The target is an ACB (acyl-CoA-binding) domain-containing protein from Leeuwenhoekiella, possibly just one domain of it. Its site is largely helical, with some loop residues, and mixes hydrophobic side chains with amides and charged groups.

Target sequence: MTKEQLDKEFKAAYEKASATTQALPQDIQLLLYAYYKQGNHKSKIIPIETIKENDLRSAFKYNALIQIKGLSATEAKKEYIKLVAQHIP

The starting design is a 93-residue minibinder that meets the site mainly through helices 3 and 4.

Starting sequence: MSVKEFKKLLKKVKGMSDKEKAKTLKKVFKKELKKRKSFKSVPDSKKNNYAESNSQLIAYFLKKKKFKSSSTKLLADIVEANMEAFAKYVKSR

Predicted starting complex, target first:
């Protein structure tokens, strides 16, 4: 699979996931979020002190990013596409 | 970990110092991860690192002015989802 084809499939998967009204399990939602951010080189680790009070969802999304920070952007795109295909037919 | 079990854990650590909260939470999550079938193949070092980061995050939110009791169910649900997301990630590697 070429980089161009991978990026095309990644964009298509994102559009499909964004358009869905299907209720996804929270662990799948966290993985999709983390893989998307990592695939776009947007998984920068910020100081925990900057997370706003009562923003628990953002805090645990941040924690998911920490757990996958070793994954390359290419690998993250592939995992994102796979996970969307599995859960959003 | 059930919401009921998580509520009991939060009550248990409420009177502890920030350092003791994080230590106690880490112990509890290490035991939880060892019990989970989804974590059977996960190396202990990765379980420990996850338990440490998760416990520090929870301890941070349990400080005064950082955590409302009405958020306990949401926190429990997110912690559960984070554990299973991590298990799925490790298995995909």
């Amino acid at each position: 699979m070429t980089k161009e084809q991978l990026d095309k499939e990644f964009k298509a998967a994102y559009e499909k996931a964004s358009a869905t009204t299907q209720a996804l399990p929270q662990d799948i939602q966290l993985l999709l979020y983390a893989y998307y951010k990592q695939g776009n080189h947007k998984s920068k680790i910020i100081p925990i002190e900057t997370i706003k009070e009562n923003d628990l969802r953002s805090a645990f999304k941040y924690n998911a990013l920490i757990q996958i920070k070793g994954l390359s952007a290419t690998e993250a795109k592939k995992e994102y596409i796979k996970l969307v295909a599995q859960h959003i037919p | 970990m059930s919401v009921k079990e998580f509520k009991k854990l939060l009550k248990k650590v409420k009177g502890m110092s920030d350092k003791e909260k994080a230590k106690t939470l880490k112990k509890v999550f290490k035991k939880e991860l060892k019990k989970r079938k989804s974590f059977k193949s996960v190396p202990d070092s990765k379980k420990n690192n996850y338990a440490e980061s998760n416990s520090q995050l929870i301890a941070y939110f349990l400080k005064k002015k950082k955590f409302k009791s009405s958020s306990t169910k949401l926190l429990a649900d997110i912690v559960e989802a984070n554990m299973e997301a991590f298990a799925k990630y490790v298995k995909s590697r």

The structures and binding effects described here, however plausible, are computed predictions rather than measurements. Each variant is compared with the parent sequence, the best design so far, and edits always refer to the binder.

## Variant 1: K88E

K88E is predicted to bind far more weakly. In the parent sequence, this helix 4 lysine lies against target I28 and L31 and forms a salt bridge with target D27. The variant cannot be placed reliably, probably because glutamate turns that attraction into repulsion.

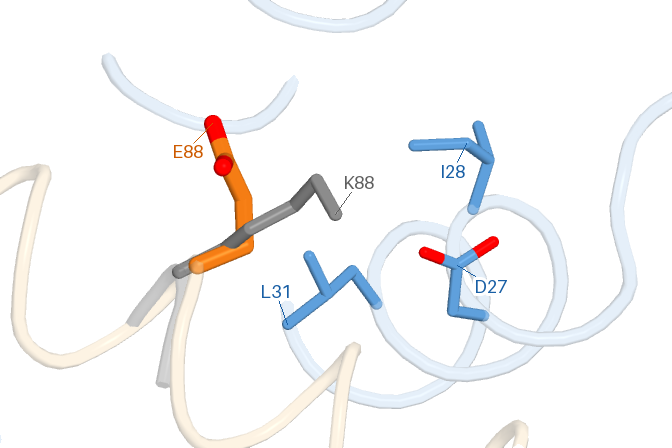
K88E, with the old side chain in gray, the new one in orange, and target D27, I28 and L31 in blue. Here and below, any dashes link polar atoms that lie close in one sampled model; the discussion ignores those that don't recur across predictions.

## Variant 2: L74I, L75N, I78T

Together, L74I, L75N and I78T are expected to hurt greatly. The original helix 4 residues all contact target L56, and binder L75 and I78 also cover target F60. Polar replacements plausibly suit this hydrophobic patch poorly, though no edit is isolated.

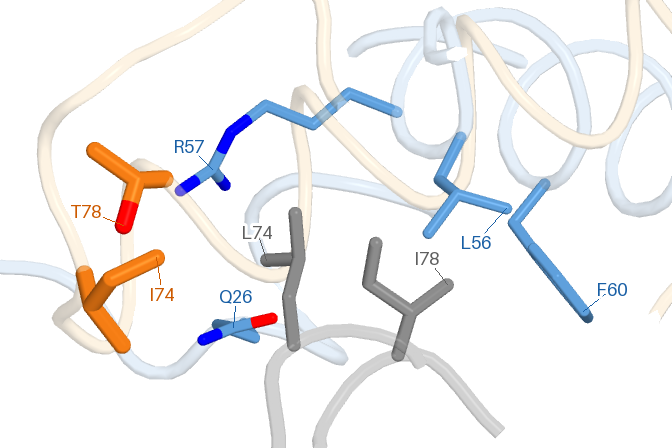
L74I and I78T overlaid on the parent pose, near target L56, R57 and F60.

## Variant 3: Y50F, F61W, R93A

With Y50F, F61W and R93A, predicted affinity is much lower. On helix 3, binder Y50 originally meets target Q67, and binder F61 meets target L56 and A59. The binder's terminal R93 pairs with target E75. Alanine cannot keep that salt bridge, and tryptophan may crowd its neighbors, but no dependable structure emerges to confirm the cause.

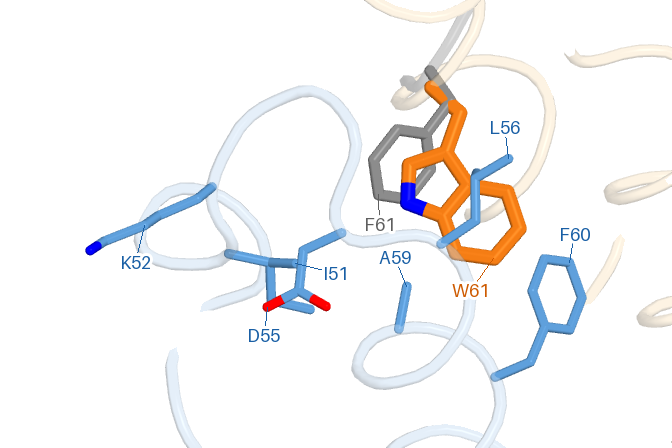
F61W overlaid on the parent pose, near target D55, L56 and A59.

## Variant 4: Y50F

Y50F alone leaves predicted affinity about the same and is not kept. Either ring rests against target Q67, so the hydroxyl appears dispensable. This points to F61W, R93A or both as the trouble in the previous variant.

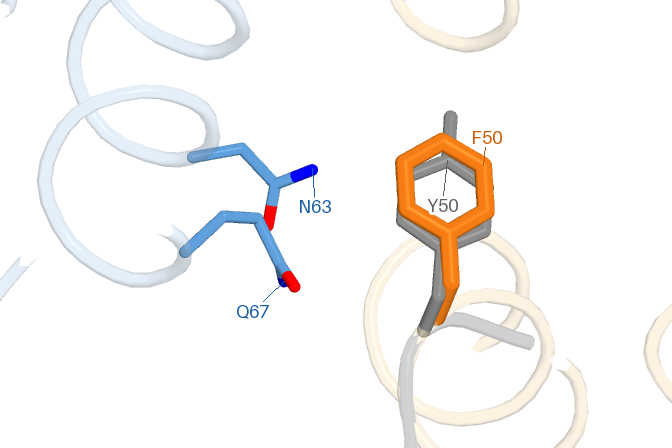
Y50F beside target N63 and Q67.

## Variant 5: F61I

The predicted effect of F61I is strongly negative. Isoleucine remains hydrophobic, but substitutes a branched chain for the flat ring against target L56 and A59. No trustworthy binding arrangement is found, suggesting that hydrophobicity alone is insufficient in this sequence.

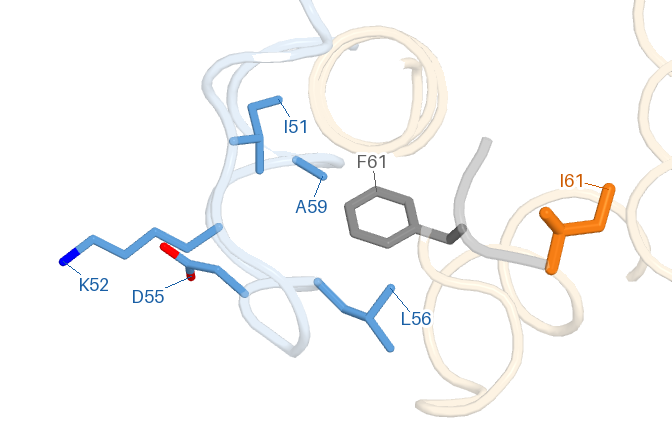
F61I overlaid on the parent pose, near target L56 and A59.

## Variant 6: N54D, K66L, K68F

The variant carrying N54D, K66L and K68F is expected to be a much weaker binder. Binder N54, on helix 3, only grazes target F60 and N63. In the binder's loop, K66 brushes target E53 and K68 has no lasting partner. These sparse contacts do not explain the loss, although each edit removes net positive charge opposite a site bearing acidic residues.

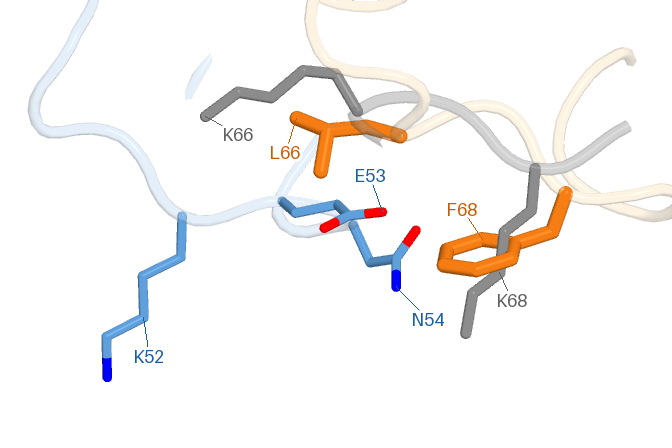
K66L and K68F overlaid on the parent pose, near target K52, E53 and N54.

## Variant 7: F61N, A81Y, Y89F

Combining F61N, A81Y and Y89F lowers predicted affinity sharply. Asparagine puts a polar group where a ring met target L56. On helix 4, tyrosine adds bulk beside target Q26 and D27, while position 89 loses its hydroxyl near target Y35, I68 and L71. Any of these could contribute.

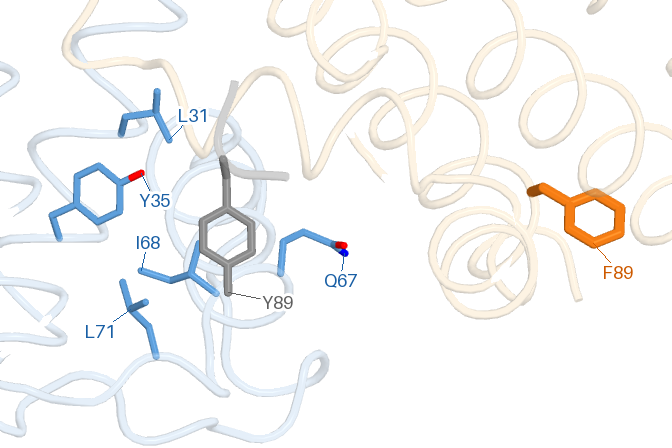
Y89F overlaid on the parent pose, near target Y35, I68 and L71.

## Variant 8: Y89H

Y89H is expected to hurt substantially. The binder's tyrosine nestles against target Y35, I68 and L71, whereas the variant has no well-defined placement. Histidine is smaller and more polar, so it probably covers this hydrophobic surface less well.

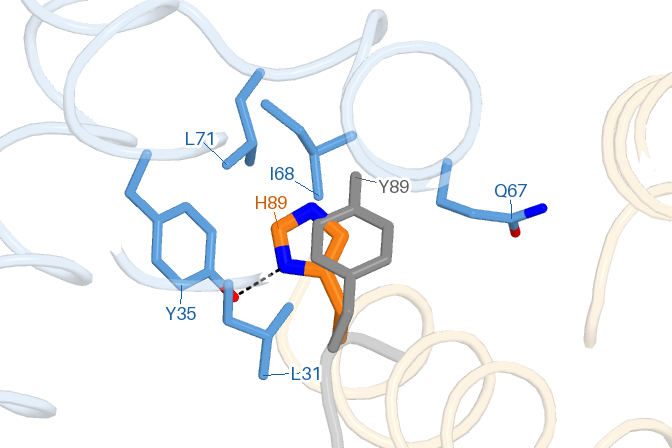
Y89H beside target Y35, I68 and L71.

## Variant 9: L57F, F61Y, A81W

For L57F, F61Y and A81W together, the predicted effect is large and negative. Binder L57, on helix 3, sits among target I48, A59, F60 and N63. All three edits enlarge side chains already touching the target, making crowding a reasonable inference.

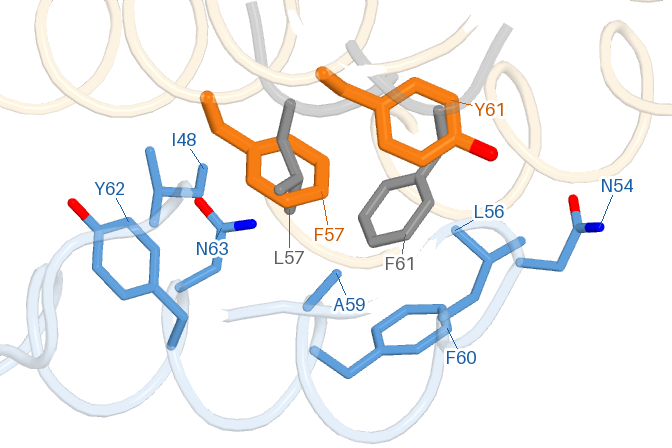
L57F and F61Y beside target I48, L56, A59, F60 and N63.

## Variant 10: L57M, F61I, D77E

With L57M, F61I and D77E, the design is predicted to bind much more weakly. Methionine brings a longer, flexible chain toward target F60, while binder D77, on helix 4, originally just skims target Q26. F61I was damaging alone and may suffice here, so the other edits cannot be judged.

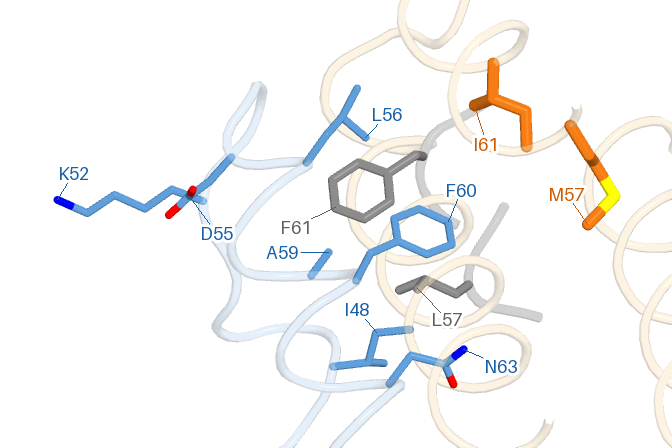
F61I and L57M overlaid on the parent pose, near target I48, L56, A59 and F60.

## Variant 11: L57T

L57T is predicted to bind more tightly and becomes the parent sequence. Threonine retains leucine's contacts with target I48 and F60 but gives up target A59 and N63, while binder F61 gains contact with target D55. A shorter side chain may let helix 3 settle more comfortably, even though it touches less itself.

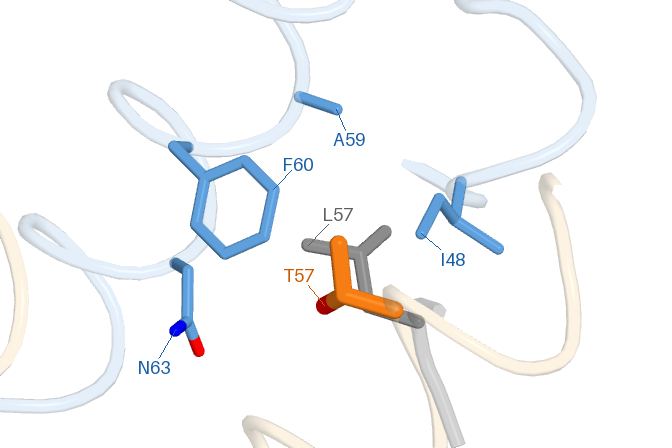
L57T beside target I48, A59, F60 and N63.

## Variant 12: R93Q

Predicted affinity is far lower with R93Q. In the new parent sequence, the terminal arginine leans on target L71 without its earlier salt bridge to target E75. Its reach or positive charge may still matter, but that contact alone hardly explains why the variant loses a reliable fit.

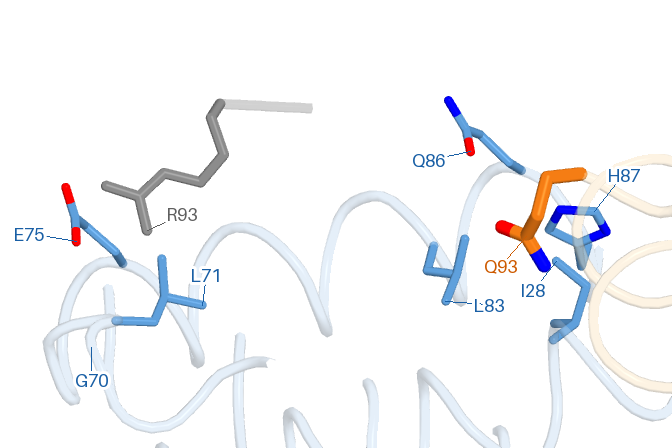
R93Q overlaid on the parent pose, near target L71 and E75.

## Variant 13: K64Y

K64Y has a strongly negative predicted effect. This loop lysine makes no persistent contact with the target, and the variant's placement is uncertain, so contacts offer no explanation. Losing a positive charge near target E49 and E53 is one possibility.

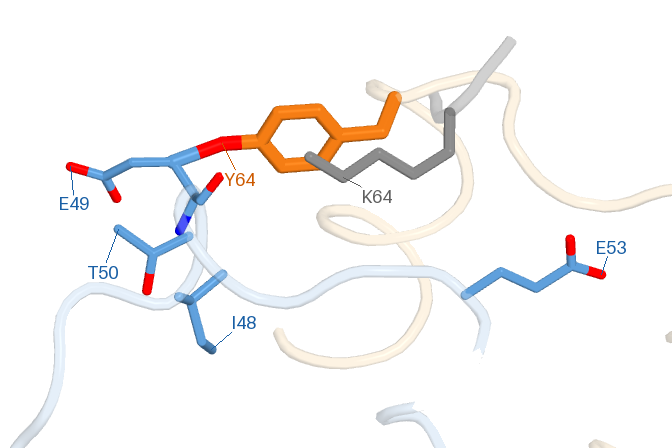
K64Y near target I48, E49 and E53.

## Variant 14: F61V

F61V is expected to be a much stronger binder, and the edit joins L57T in the parent sequence. Phenylalanine touched target D55, L56 and A59, whereas valine touches only L56. Its compactness may allow a better overall fit. The similar isoleucine fared badly, but it is larger and was never paired with binder T57, so size, context or both could separate them.

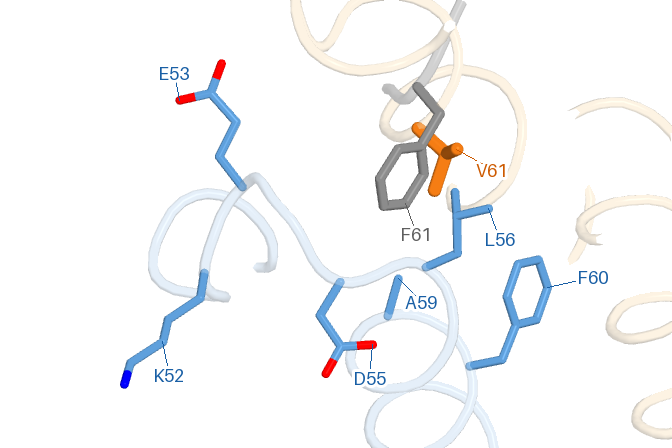
F61V beside target D55, L56 and A59.

## Variant 15: S53T, N54T, I78L

S53T, N54T and I78L together are expected to help, and all are carried forward. On helix 3, binder T53 loses serine's hydrogen bonding to target N63, keeps it to target Q67 and adds packing against target I66 and Q67. Binder T54 hydrogen bonds to target N63 and Q67, where asparagine made little contact. Binder L78 preserves the contacts with target L56, R57 and F60.

Elsewhere, binder N82 gains a hydrogen bond to target Q67 as binder Y50 leaves it, and binder T57 reaches target N63. The reorganized polar network is a plausible cause, though no single edit can take credit.

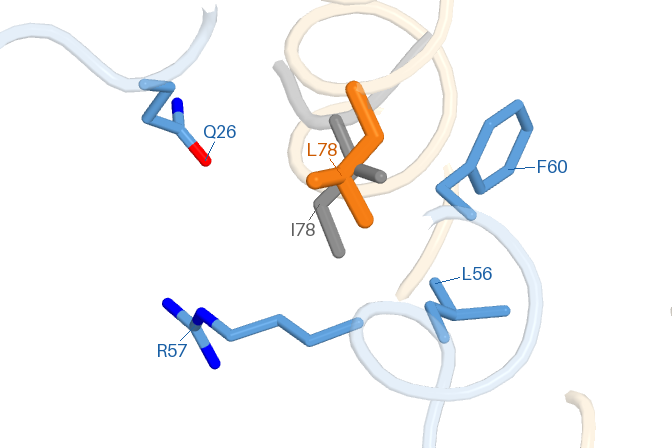
I78L beside target L56, R57 and F60.

## Variant 16: T53S, V79A, E84K

The predicted effect of T53S, V79A and E84K is roughly neutral, so the parent sequence stays. Serine trades packing against target I66 for a hydrogen bond to target N63. On helix 4, alanine still touches target F60, and lysine touches target D27 as glutamate did, without forming a salt bridge. These positions seem tolerant, unless opposing effects cancel.

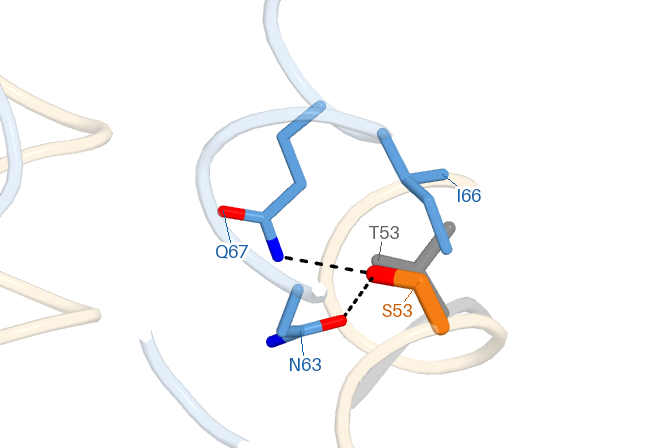
T53S beside target N63, I66 and Q67.

## Variant 17: K64I, L74P, R93K

Predicted affinity is lower with K64I, L74P and R93K. Isoleucine finds target N54, but proline, which tends to disrupt helices, nearly lets go of target L56. Lysine loses arginine's contact with target L71 and its salt bridge to target E75. Binder T53 and N82 also lose hydrogen bonds to target Q67, suggesting that the disturbance spreads across the interface.

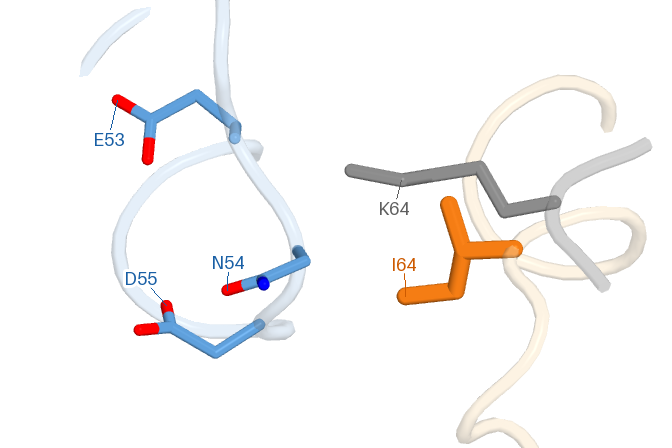
K64I beside target E53, N54 and D55.

## The resulting design

Variant 15 is the best overall. It carries S53T, N54T, L57T, F61V and I78L, and is predicted to bind far more tightly than the starting design.

Final sequence: MSVKEFKKLLKKVKGMSDKEKAKTLKKVFKKELKKRKSFKSVPDSKKNNYAETTSQTIAYVLKKKKFKSSSTKLLADLVEANMEAFAKYVKSR

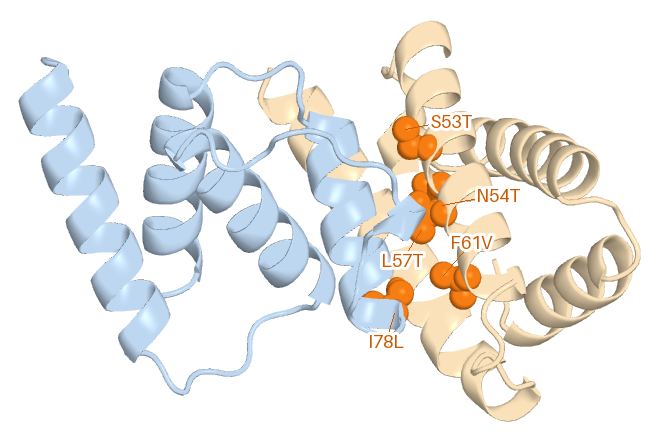
The final complex, with the target in pale blue, the binder in pale orange and side chains changed from the start as orange spheres.

## What this target wants

The predictions favor hydrophobic cover for target L56 and F60, supplied by binder V61, F67, L74, L75, L78 and V79. On helix 3 they favor compact side chains, with threonine at 57 and, alongside it, valine at 61. Target N63 and Q67 suit small, neutral hydrogen-bonding partners such as binder T53, T54, T57 and N82.

Toward the binder's C-terminus, the predictions favor lysine at 88 for target D27, tyrosine at 89 for target Y35, I68 and L71, and arginine at 93 for target L71 and E75. They disfavor an acid at 88, histidine at 89, glutamine at 93 and tyrosine at 64. Less certainly, because the edits came in groups, they also disfavor extra bulk at 57, 61 and 81, polar residues at 75 and 78, and proline at 74.